The starting design is an 80-residue minibinder made of two helices joined by a loop, and it has no well-defined resting place on its target, an anti-sigma factor antagonist from Solirubrobacter (possibly a single domain of that protein).

Target sequence: MTPGLEVHVTREAGVATARVVGEVDLLTSVALNRELEIVLEGEPDWLRLDLREVIFMDTSGVAVLIKARRRALEAGCRFSVKSASPAIQRLLEITGLASLLGE

Starting binder sequence: PPLSNEEKIEEDEELIDVLFDSLPDNLQLIRMIFKSILNNKNPDKLREDIKLFIRFIKRAIEVFIELIKVIIKYLRRKSQ

Co-folded model of the target and the binder:
């Protein structure tokens, strides 16, 4: 249980969408990492993150996304960020994760 | 159930290690944001980058403060 972060996963026709709500920091990033691992173990064709309701993300959160991208690549799974606030979009662009944005 | 003192000490050691290990990444991110500010010609992107810079500086200060607090707590437990 990780207060301050919720992850809601839906699965439809090989697409897993993870809607993340709250803050991603040192403590909550562990929970986010575990949830994304579980989703990828289900071997979806496409893992989409909805970060629209993420109010803050620090370097630990960025590290989780980098790790998830690597795991998805290894599994042949498409990985993208469906939506994010302008601040999170800039963060992804600055950290070299702009290719995740879209769709 | 509450953690034993030995378990609390080990937990503090792990947190200290994680906080220290994150410092290079935190500083590198702040530096990347700063470089983005210096090179940005789009006013809207510049405004967002400045907001990010300030936000991450504040976060880095909070992390340093938390690190100091955990180190003090760790040392007090070890001295008991």
């Amino acid at each position: 249980m990780t207060p301050g972060l919720e992850v809601h996963v839906t699965r439809e026709a090989g697409v897993a969408t993870a809607r993340v709500v709250g803050e991603v920091d040192l403590l909550t990033s562990v929970a986010l990492n575990r949830e994304l691992e579980i989703v990828l173990e289900g071997e979806p064709d496409w893992l989409r993150l909805d970060l629209r309701e993420v109010i803050f993300m620090d370097t630990s959160g960025v590290a989780v996304l980098i790790k998830a991208r690597r795991r998805a690549l290894e599994a042949g799974c498409r990985f993208s960020v469906k939506s994010a606030s302008p601040a999170i979009q800039r963060l992804l662009e600055i950290t070299g994760l702009a290719s995740l944005l879209g769709e | 159930p509450p953690l034993s003192n030995e378990e609390k000490i080990e937990e503090d050691e792990e947190l200290i290690d994680v906080l220290f290990d994150s410092l290079p990444d935190n500083l590198q991110l702040i530096r990347m944001i700063f470089k983005s500010i210096l090179n940005n010609k789009n006013p809207d992107k510049l405004r967002e980058d400045i907001k990010l810079f300030i936000r991450f500086i504040k976060r880095a200060i909070e992390v340093f403060i938390e690190l100091i607090k955990v180190i003090i707590k760790y040392l007090r437990r070890k001295s008991q």

Every structure and every effect on binding here is a computational judgment drawn from a model of the interface, not a measurement. Each step makes replacements in the template, meaning the best design so far, and is compared with it.

Step 1 is L29->K/M32->H, in the binder's first helix, where neither residue has a known partner yet. What comes of making two hydrophobic side chains polar?

Prediction: The variant is a poorer predicted binder, and the template stays. Its placement is still uncertain, so no contact can explain the result.

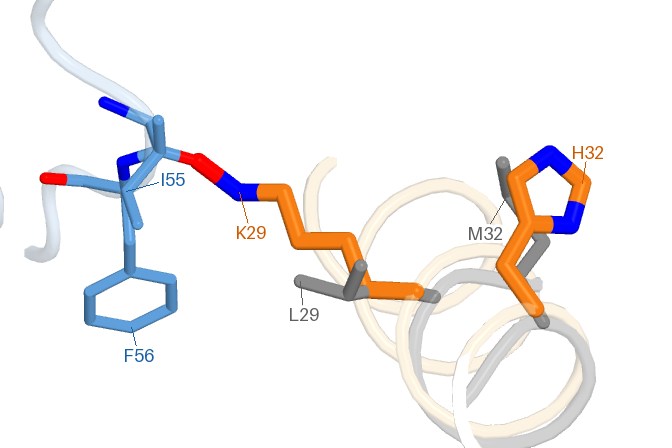
L29->K/M32->H near target I55 and F56, with the old binder overlaid on the new pose, old side chains in gray, new ones in orange and target residues in blue. These views use one predicted model apiece and draw its polar contacts as dashes; only those that persist from model to model count as bonds in the text.

Step 2 turns to the second helix, equally unplaced, with D49->S/L52->F. How does the binder fare with one acid fewer and an aromatic ring nearby?

Prediction: Predicted affinity is lower, and the pair is dropped. No dependable pose emerges, and the two effects cannot be separated.

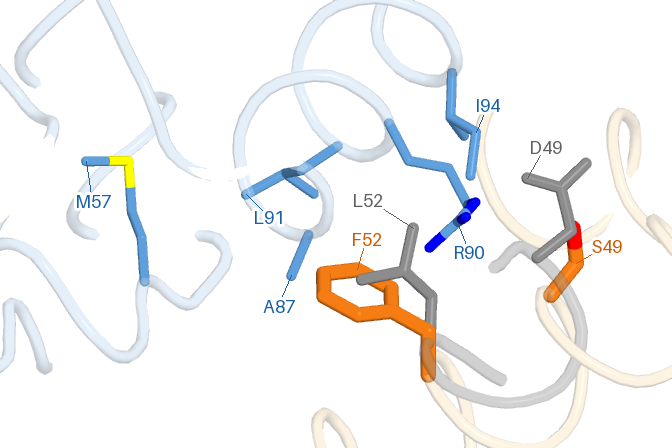
D49->S/L52->F with target A87, R90, L91 and I94.

Step 3 is M32->F alone, at a first-helix position with no established contacts. What does a rigid ring do in place of a flexible methionine?

Prediction: It is predicted to diminish binding, so M32 stays. The binder remains unplaced, and added hydrophobic bulk here is evidently not enough to settle it.

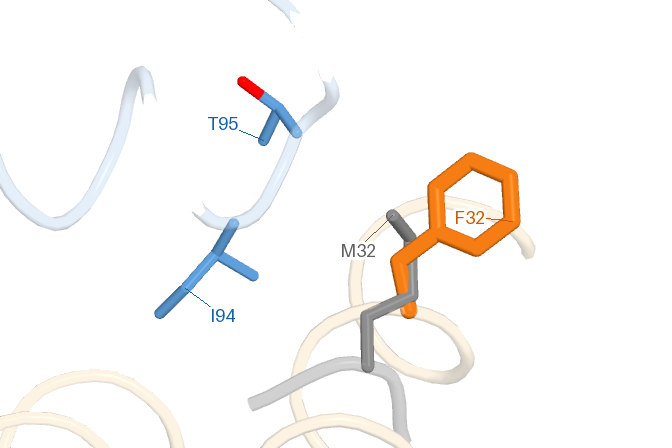
M32->F with target I94 and T95.

Step 4 combines S36->P in the first helix with K45->N/R59->A in the second, all without defined partners. What follows from adding a proline and removing two positive charges?

Prediction: The predicted effect is negative, the pose stays unresolved, and nothing is kept. Proline tends to disrupt a helix, though any of the three could be responsible.

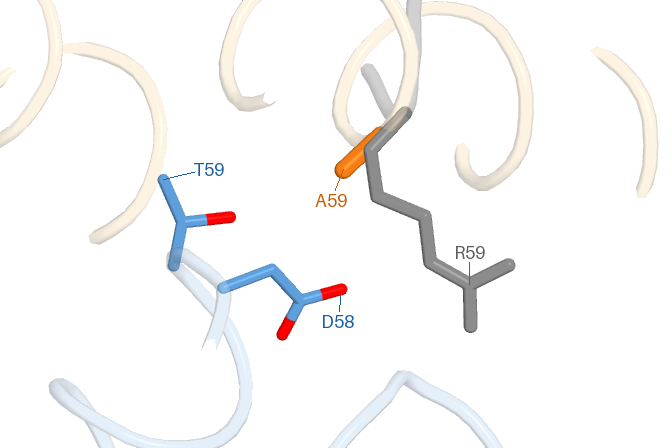
R59->A near target D58 and T59, with the old binder overlaid on the new pose.

Step 5, S36->T/R59->V, revisits two of those unplaced positions. Do small, beta-branched side chains suit them?

Prediction: Predicted binding is reduced, and the template stands. Both newcomers are relatively awkward in helices, but without a trustworthy pose that explanation is only a guess.

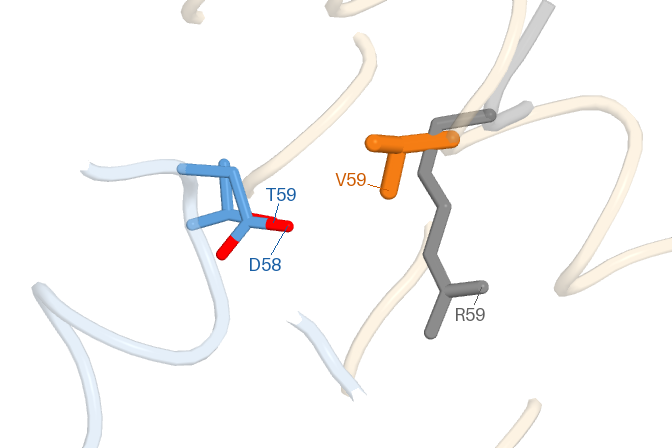
R59->V near target D58 and T59, with the old binder overlaid on the new pose.

Step 6 is K45->N/D49->A, about a turn apart in the second helix and with no assigned target contacts. What happens when both charges go?

Prediction: This is a poorer predicted binder, and it is set aside. The model again cannot place it, which leaves the cause open.

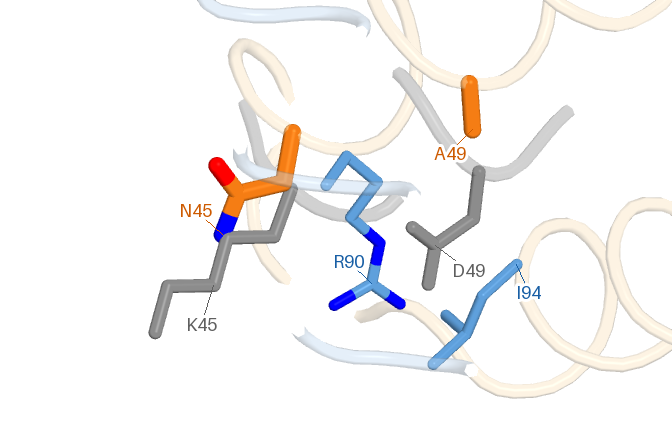
K45->N/D49->A with target R90 and I94.

Step 7 makes D25->N/N39->K in the first helix, where neither old residue has a known partner. How does a shift toward positive charge play out?

Prediction: Predicted affinity is higher, and this becomes the template. The binder now takes up a defined position, with its N25 lying against target T59 and hydrogen bonding to it, while K39 makes no lasting contact. Shedding an acid may ease the approach to a surface that carries target D25 and D58, although neither replacement is tested alone.

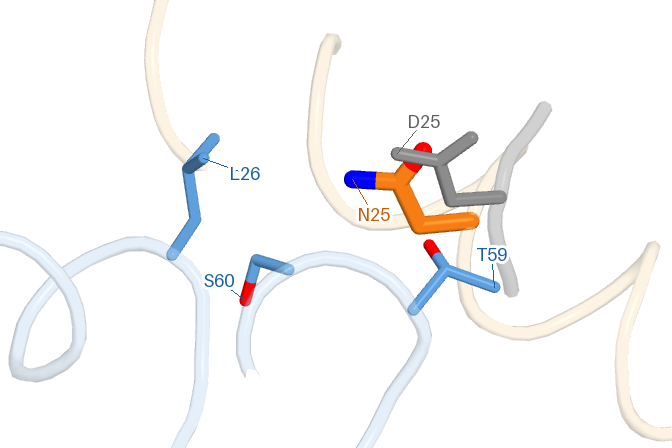
D25->N with target L26, T59 and S60, the old binder overlaid on the new pose.

Step 8 is M32->I/S36->E. In the template's first helix, M32 rests against target I94 and T95, while S36 touches I94 and hydrogen bonds to target R90. What do a branched side chain and an acid do here?

Prediction: Predicted binding is reduced, and the template is retained. The pose becomes uncertain again. Glutamate might have paired with R90, but a charge beside the nonpolar I94, or the shape of isoleucine, may cost more.

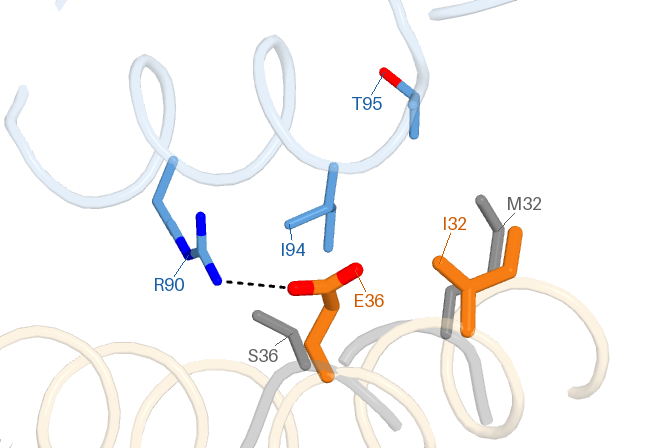
M32->I/S36->E with target R90, I94 and T95.

Step 9 is V18->K/K45->N/E48->L. In the first helix, V18 contacts target L26 and L27. In the second, K45 sits near the like charge of target R90, and E48 only grazes target P86, A87 and R90. How does this exchange balance out?

Prediction: The trio is predicted to boost binding and is carried forward. K18 has no stable partner, but N45 lies against R90, and L48 against P86 and R90. Binder I33, L52 and R55 gain contact with target I94, R90 and F56, respectively. Meanwhile binder N25 loses its hydrogen bond, L29 leaves target D58, and M32 leaves T95. Relieved repulsion and better nonpolar packing plausibly outweigh the losses, though K45->N also appeared in two rejected variants before the binder had a pose.

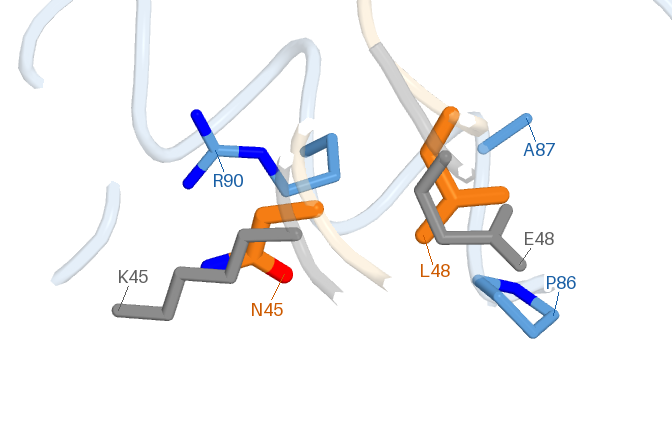
K45->N/E48->L with target P86, A87 and R90.

Step 10 is S36->R/R59->S. Binder S36 still meets target R90 and I94, while binder R59 forms salt bridges with target D25 and D58 and leans on target F56. What if the arginine effectively moves from one helix to the other?

Prediction: Predicted affinity is far lower, and both are rejected. The binder loses its defined position. Serine cannot replace the salt bridges, and an arginine near R90 would probably add repulsion.

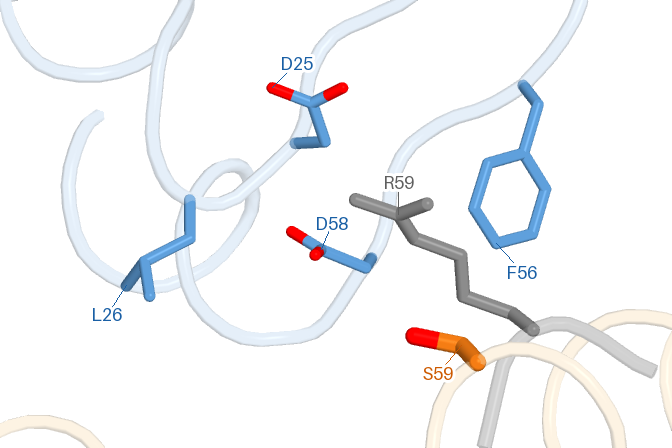
R59->S with target D25, L26, F56 and D58.

Step 11 is N40->S/L48->E. Binder N40, in the loop, just brushes target R90, and L48 covers target P86 and R90. What does restoring the original glutamate do, alongside a smaller loop residue?

Prediction: The predicted effect is strongly negative, with no reliable pose left, so the template holds. Since N40 contributes little contact, the lost leucine is the likelier cause. This spot seems to prefer nonpolar cover even with an arginine close by.

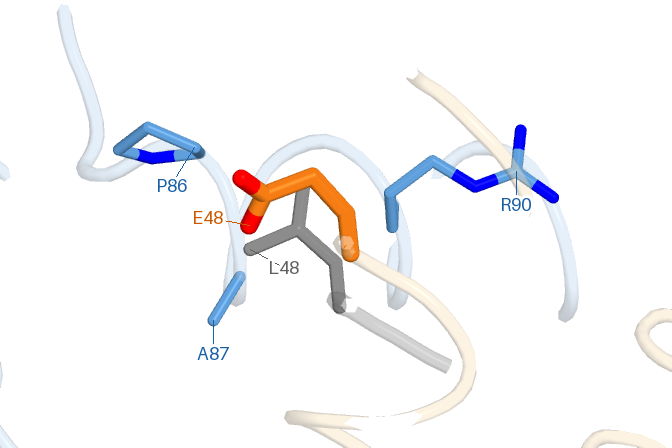
L48->E with target P86, A87 and R90.

Step 12 makes L19->K/N40->H/L52->G. In the first helix L19 touches target L26, in the loop N40 skims target R90, and in the second helix L52 nestles among target A87, R90 and L91. How does the interface respond?

Prediction: The variant is a much poorer predicted binder and is discarded. It can no longer be placed with any certainty. Glycine would both vacate the space L52 fills and loosen the helix, making it a natural suspect among the three.

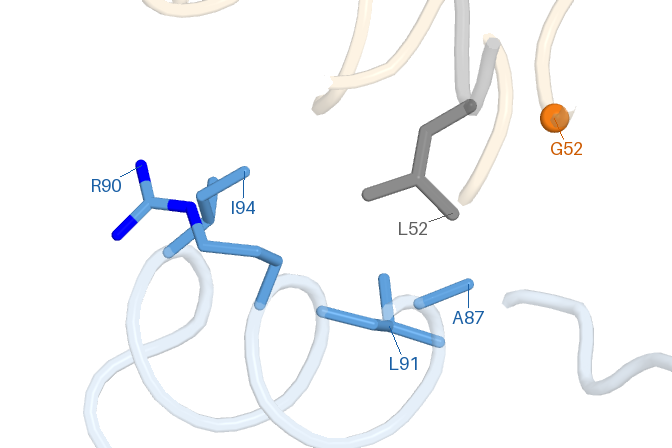
L52->G with target A87, R90, L91 and I94, the variant overlaid on the earlier design's pose.

Step 13 is M32->I/R59->A. Binder M32 contacts target I94, and binder R59 spans target D25, D58 and F56. What do two nonpolar replacements bring?

Prediction: Predicted binding is sharply reduced, the pose is lost, and neither is kept. Alanine suits a helix but offers the target's acids nothing. Every variant lacking R59 has fared worse, which suggests its charge and reach matter, though it has never been replaced alone.

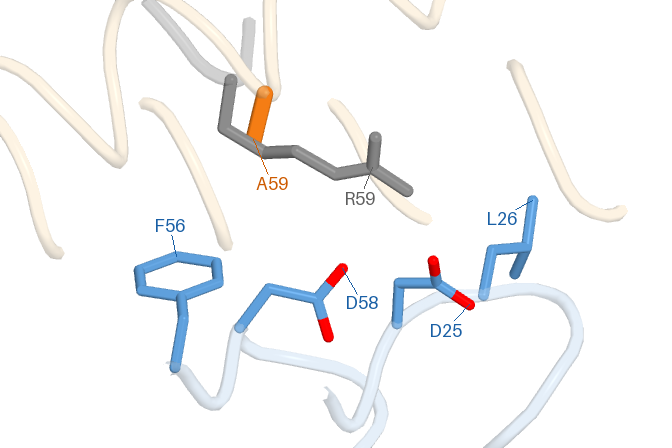
R59->A with target D25, L26, F56 and D58.

Step 14 is S36->Q/L52->F. Binder S36 hydrogen bonds to target R90 beside I94, and L52 fits against target A87, R90 and L91. What happens when both side chains grow?

Prediction: The pair is predicted to diminish binding greatly, and the template is unchanged. No clear pose survives. Variants with glycine and with phenylalanine at 52 both do badly, hinting at a leucine-sized space, though glutamine may share the blame.

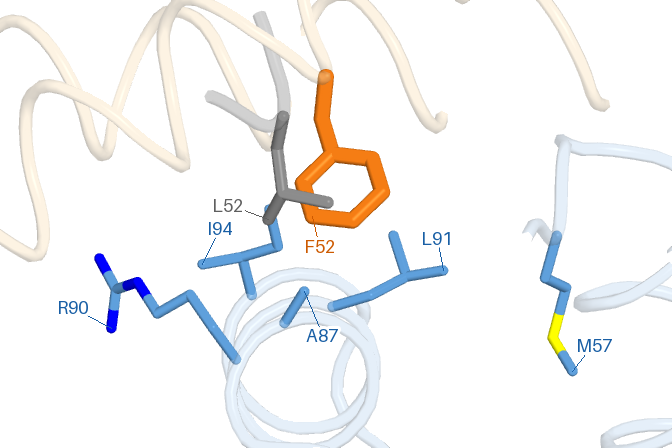
L52->F with target A87, R90, L91 and I94.

Step 15 is V63->L alone, at a second-helix position that makes no consistent contact with the target. Does such a position matter?

Prediction: Predicted binding is improved, and L63 joins the template. It stays clear of the target too, so contacts do not explain the gain. Leucine favors helices more than valine does and may steady the binder itself.

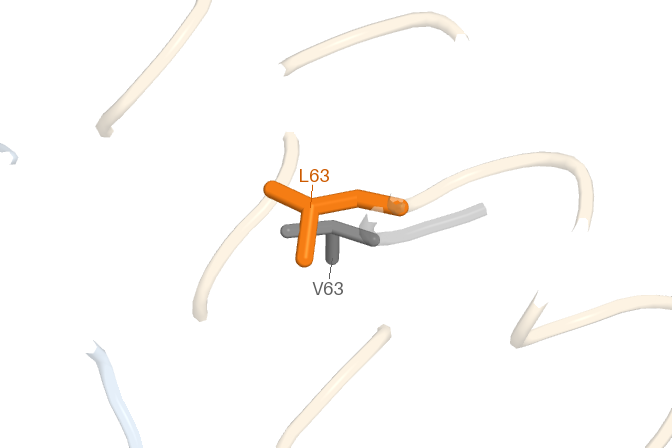
V63->L, with no target residue near enough to be drawn.

Step 16 is Q28->K/L29->M, in the first helix. Q28 has no regular partner, while L29 lies against target T59 and L91. What do an added charge and a more flexible hydrophobic chain do?

Prediction: This is a better predicted binder and becomes the template. M29 keeps both contacts and also reaches target T95, while K28 stays uninvolved. Methionine's longer, unbranched chain may follow this surface more closely, although a contribution from lysine cannot be excluded.

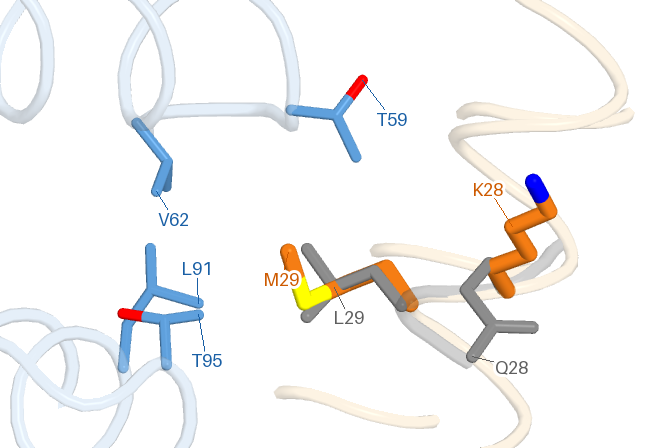
Q28->K/L29->M with target T59, L91 and T95.

Step 17 is L15->M/S36->L, also in the first helix. L15 makes only glancing contact with target L26 and L27, and S36 touches target I94 and hydrogen bonds to R90. What is the effect of trading that hydroxyl for hydrocarbon?

Prediction: The predicted effect is positive, and both are kept. M15 settles against L27, and L36 contacts I94 without the hydrogen bond. Binder N26 now rests on target T59 and hydrogen bonds to its side chain and backbone, while binder M29 slips off L91. The serine's bond is thus dispensable here. A helix-friendly nonpolar residue may suit I94 better than the polar residues or proline tried earlier, but all came with other replacements.

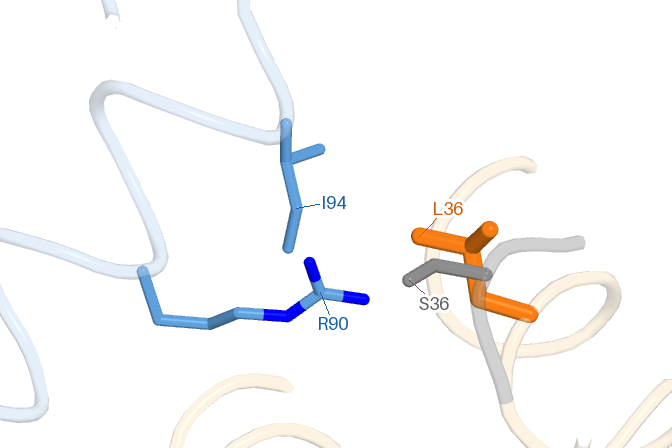
S36->L with target R90 and I94.

Step 18 is N26->L/R55->D/L63->I. Binder N26 holds target T59 through hydrogen bonds, R55 pairs with target E23 and touches target F56, and L63 lies off the interface. How does the design take these three together?

Prediction: Predicted affinity is much lower, and the template stays. The new binder L26 hardly reaches T59, D55 keeps the F56 contact but loses the salt bridge, and I63 remains away from the target. Binder I33 gains contact with target I94, and K51 and L52 with A87, but M15, K18 and L19 come away from target L26 and L27. Lost hydrogen bonds and an acid facing E23 probably account for the decline.

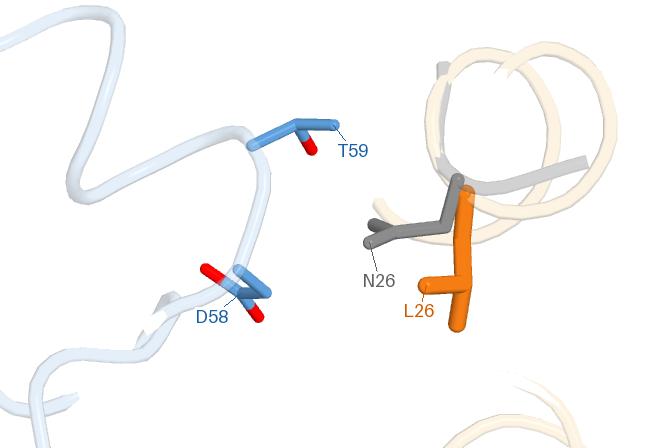
N26->L with target D58 and T59.

Step 19 is L19->T/P24->K/M32->T, all in the first helix. L19 contacts target L26, P24 has no steady partner, and M32 contacts target I94. What comes of shrinking two hydrophobic side chains while replacing a proline?

Prediction: Predicted binding is improved, and all three are adopted. T19 and T32 only skim their former partners, and K24 has no lasting one. Binder N26 gains contact with target D58, while M15 and K18 lose target L27 and L26. These mostly lighter contacts do not explain the gain. Removing proline may let the helix form more regularly, but that replacement is not isolated.

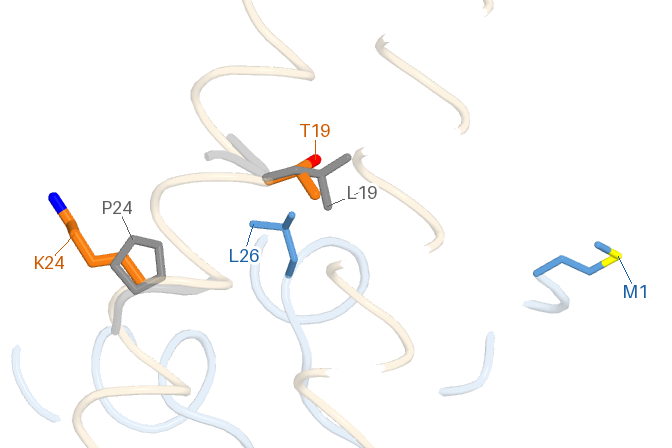
L19->T/P24->K with target M1 and L26.

The design from step 19 is the best overall, a far better predicted binder than the start, with a confidently modelled interface. It carries L15->M/V18->K/L19->T/P24->K/D25->N/Q28->K/L29->M/M32->T/S36->L/N39->K/K45->N/E48->L/V63->L.

Final binder sequence: PPLSNEEKIEEDEEMIDKTFDSLKNNLKMIRTIFKLILKNKNPDNLRLDIKLFIRFIKRAIELFIELIKVIIKYLRRKSQ

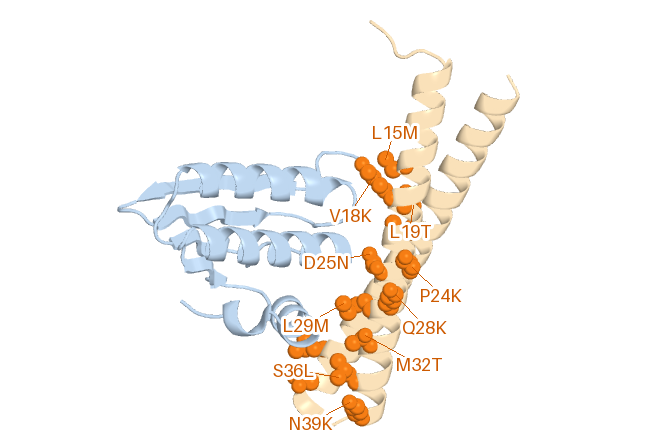
The whole final complex, with the target in pale blue, the binder in pale orange and side chains that differ from the start as orange spheres.

What, then, does this target want? Along its helical patch from P86 to T95, the predictions favor aliphatic side chains: binder L48 over P86, A87 and R90, L52 against R90 and L91, L36 beside I94, and M29 between T59 and T95. Around target R90, they favor a neutral residue at binder 45 and an aspartate at 49, which forms a salt bridge in the final model.

At the target's acidic loops, the predictions favor arginines, with binder R55 pairing with E23, and R59 pairing with D58 while lying against D25. Both also touch target F56, as does the binder's own F56, which reaches D58 and L91 as well. Target T59 is served by neutral amides at binder 25 and 26, the latter supplying hydrogen bonds, and binder S22 rests against target L26.

The predictions disfavor losing either arginine or N26, putting an acid at binder 48, glycine or an aromatic ring at 52, a charge at 29 or 36, or phenylalanine at 32. Only the last of these is tested alone, so the rest are inferences from combined replacements. Away from the interface, they appear to favor helix-forming residues, such as leucine over valine at binder 63.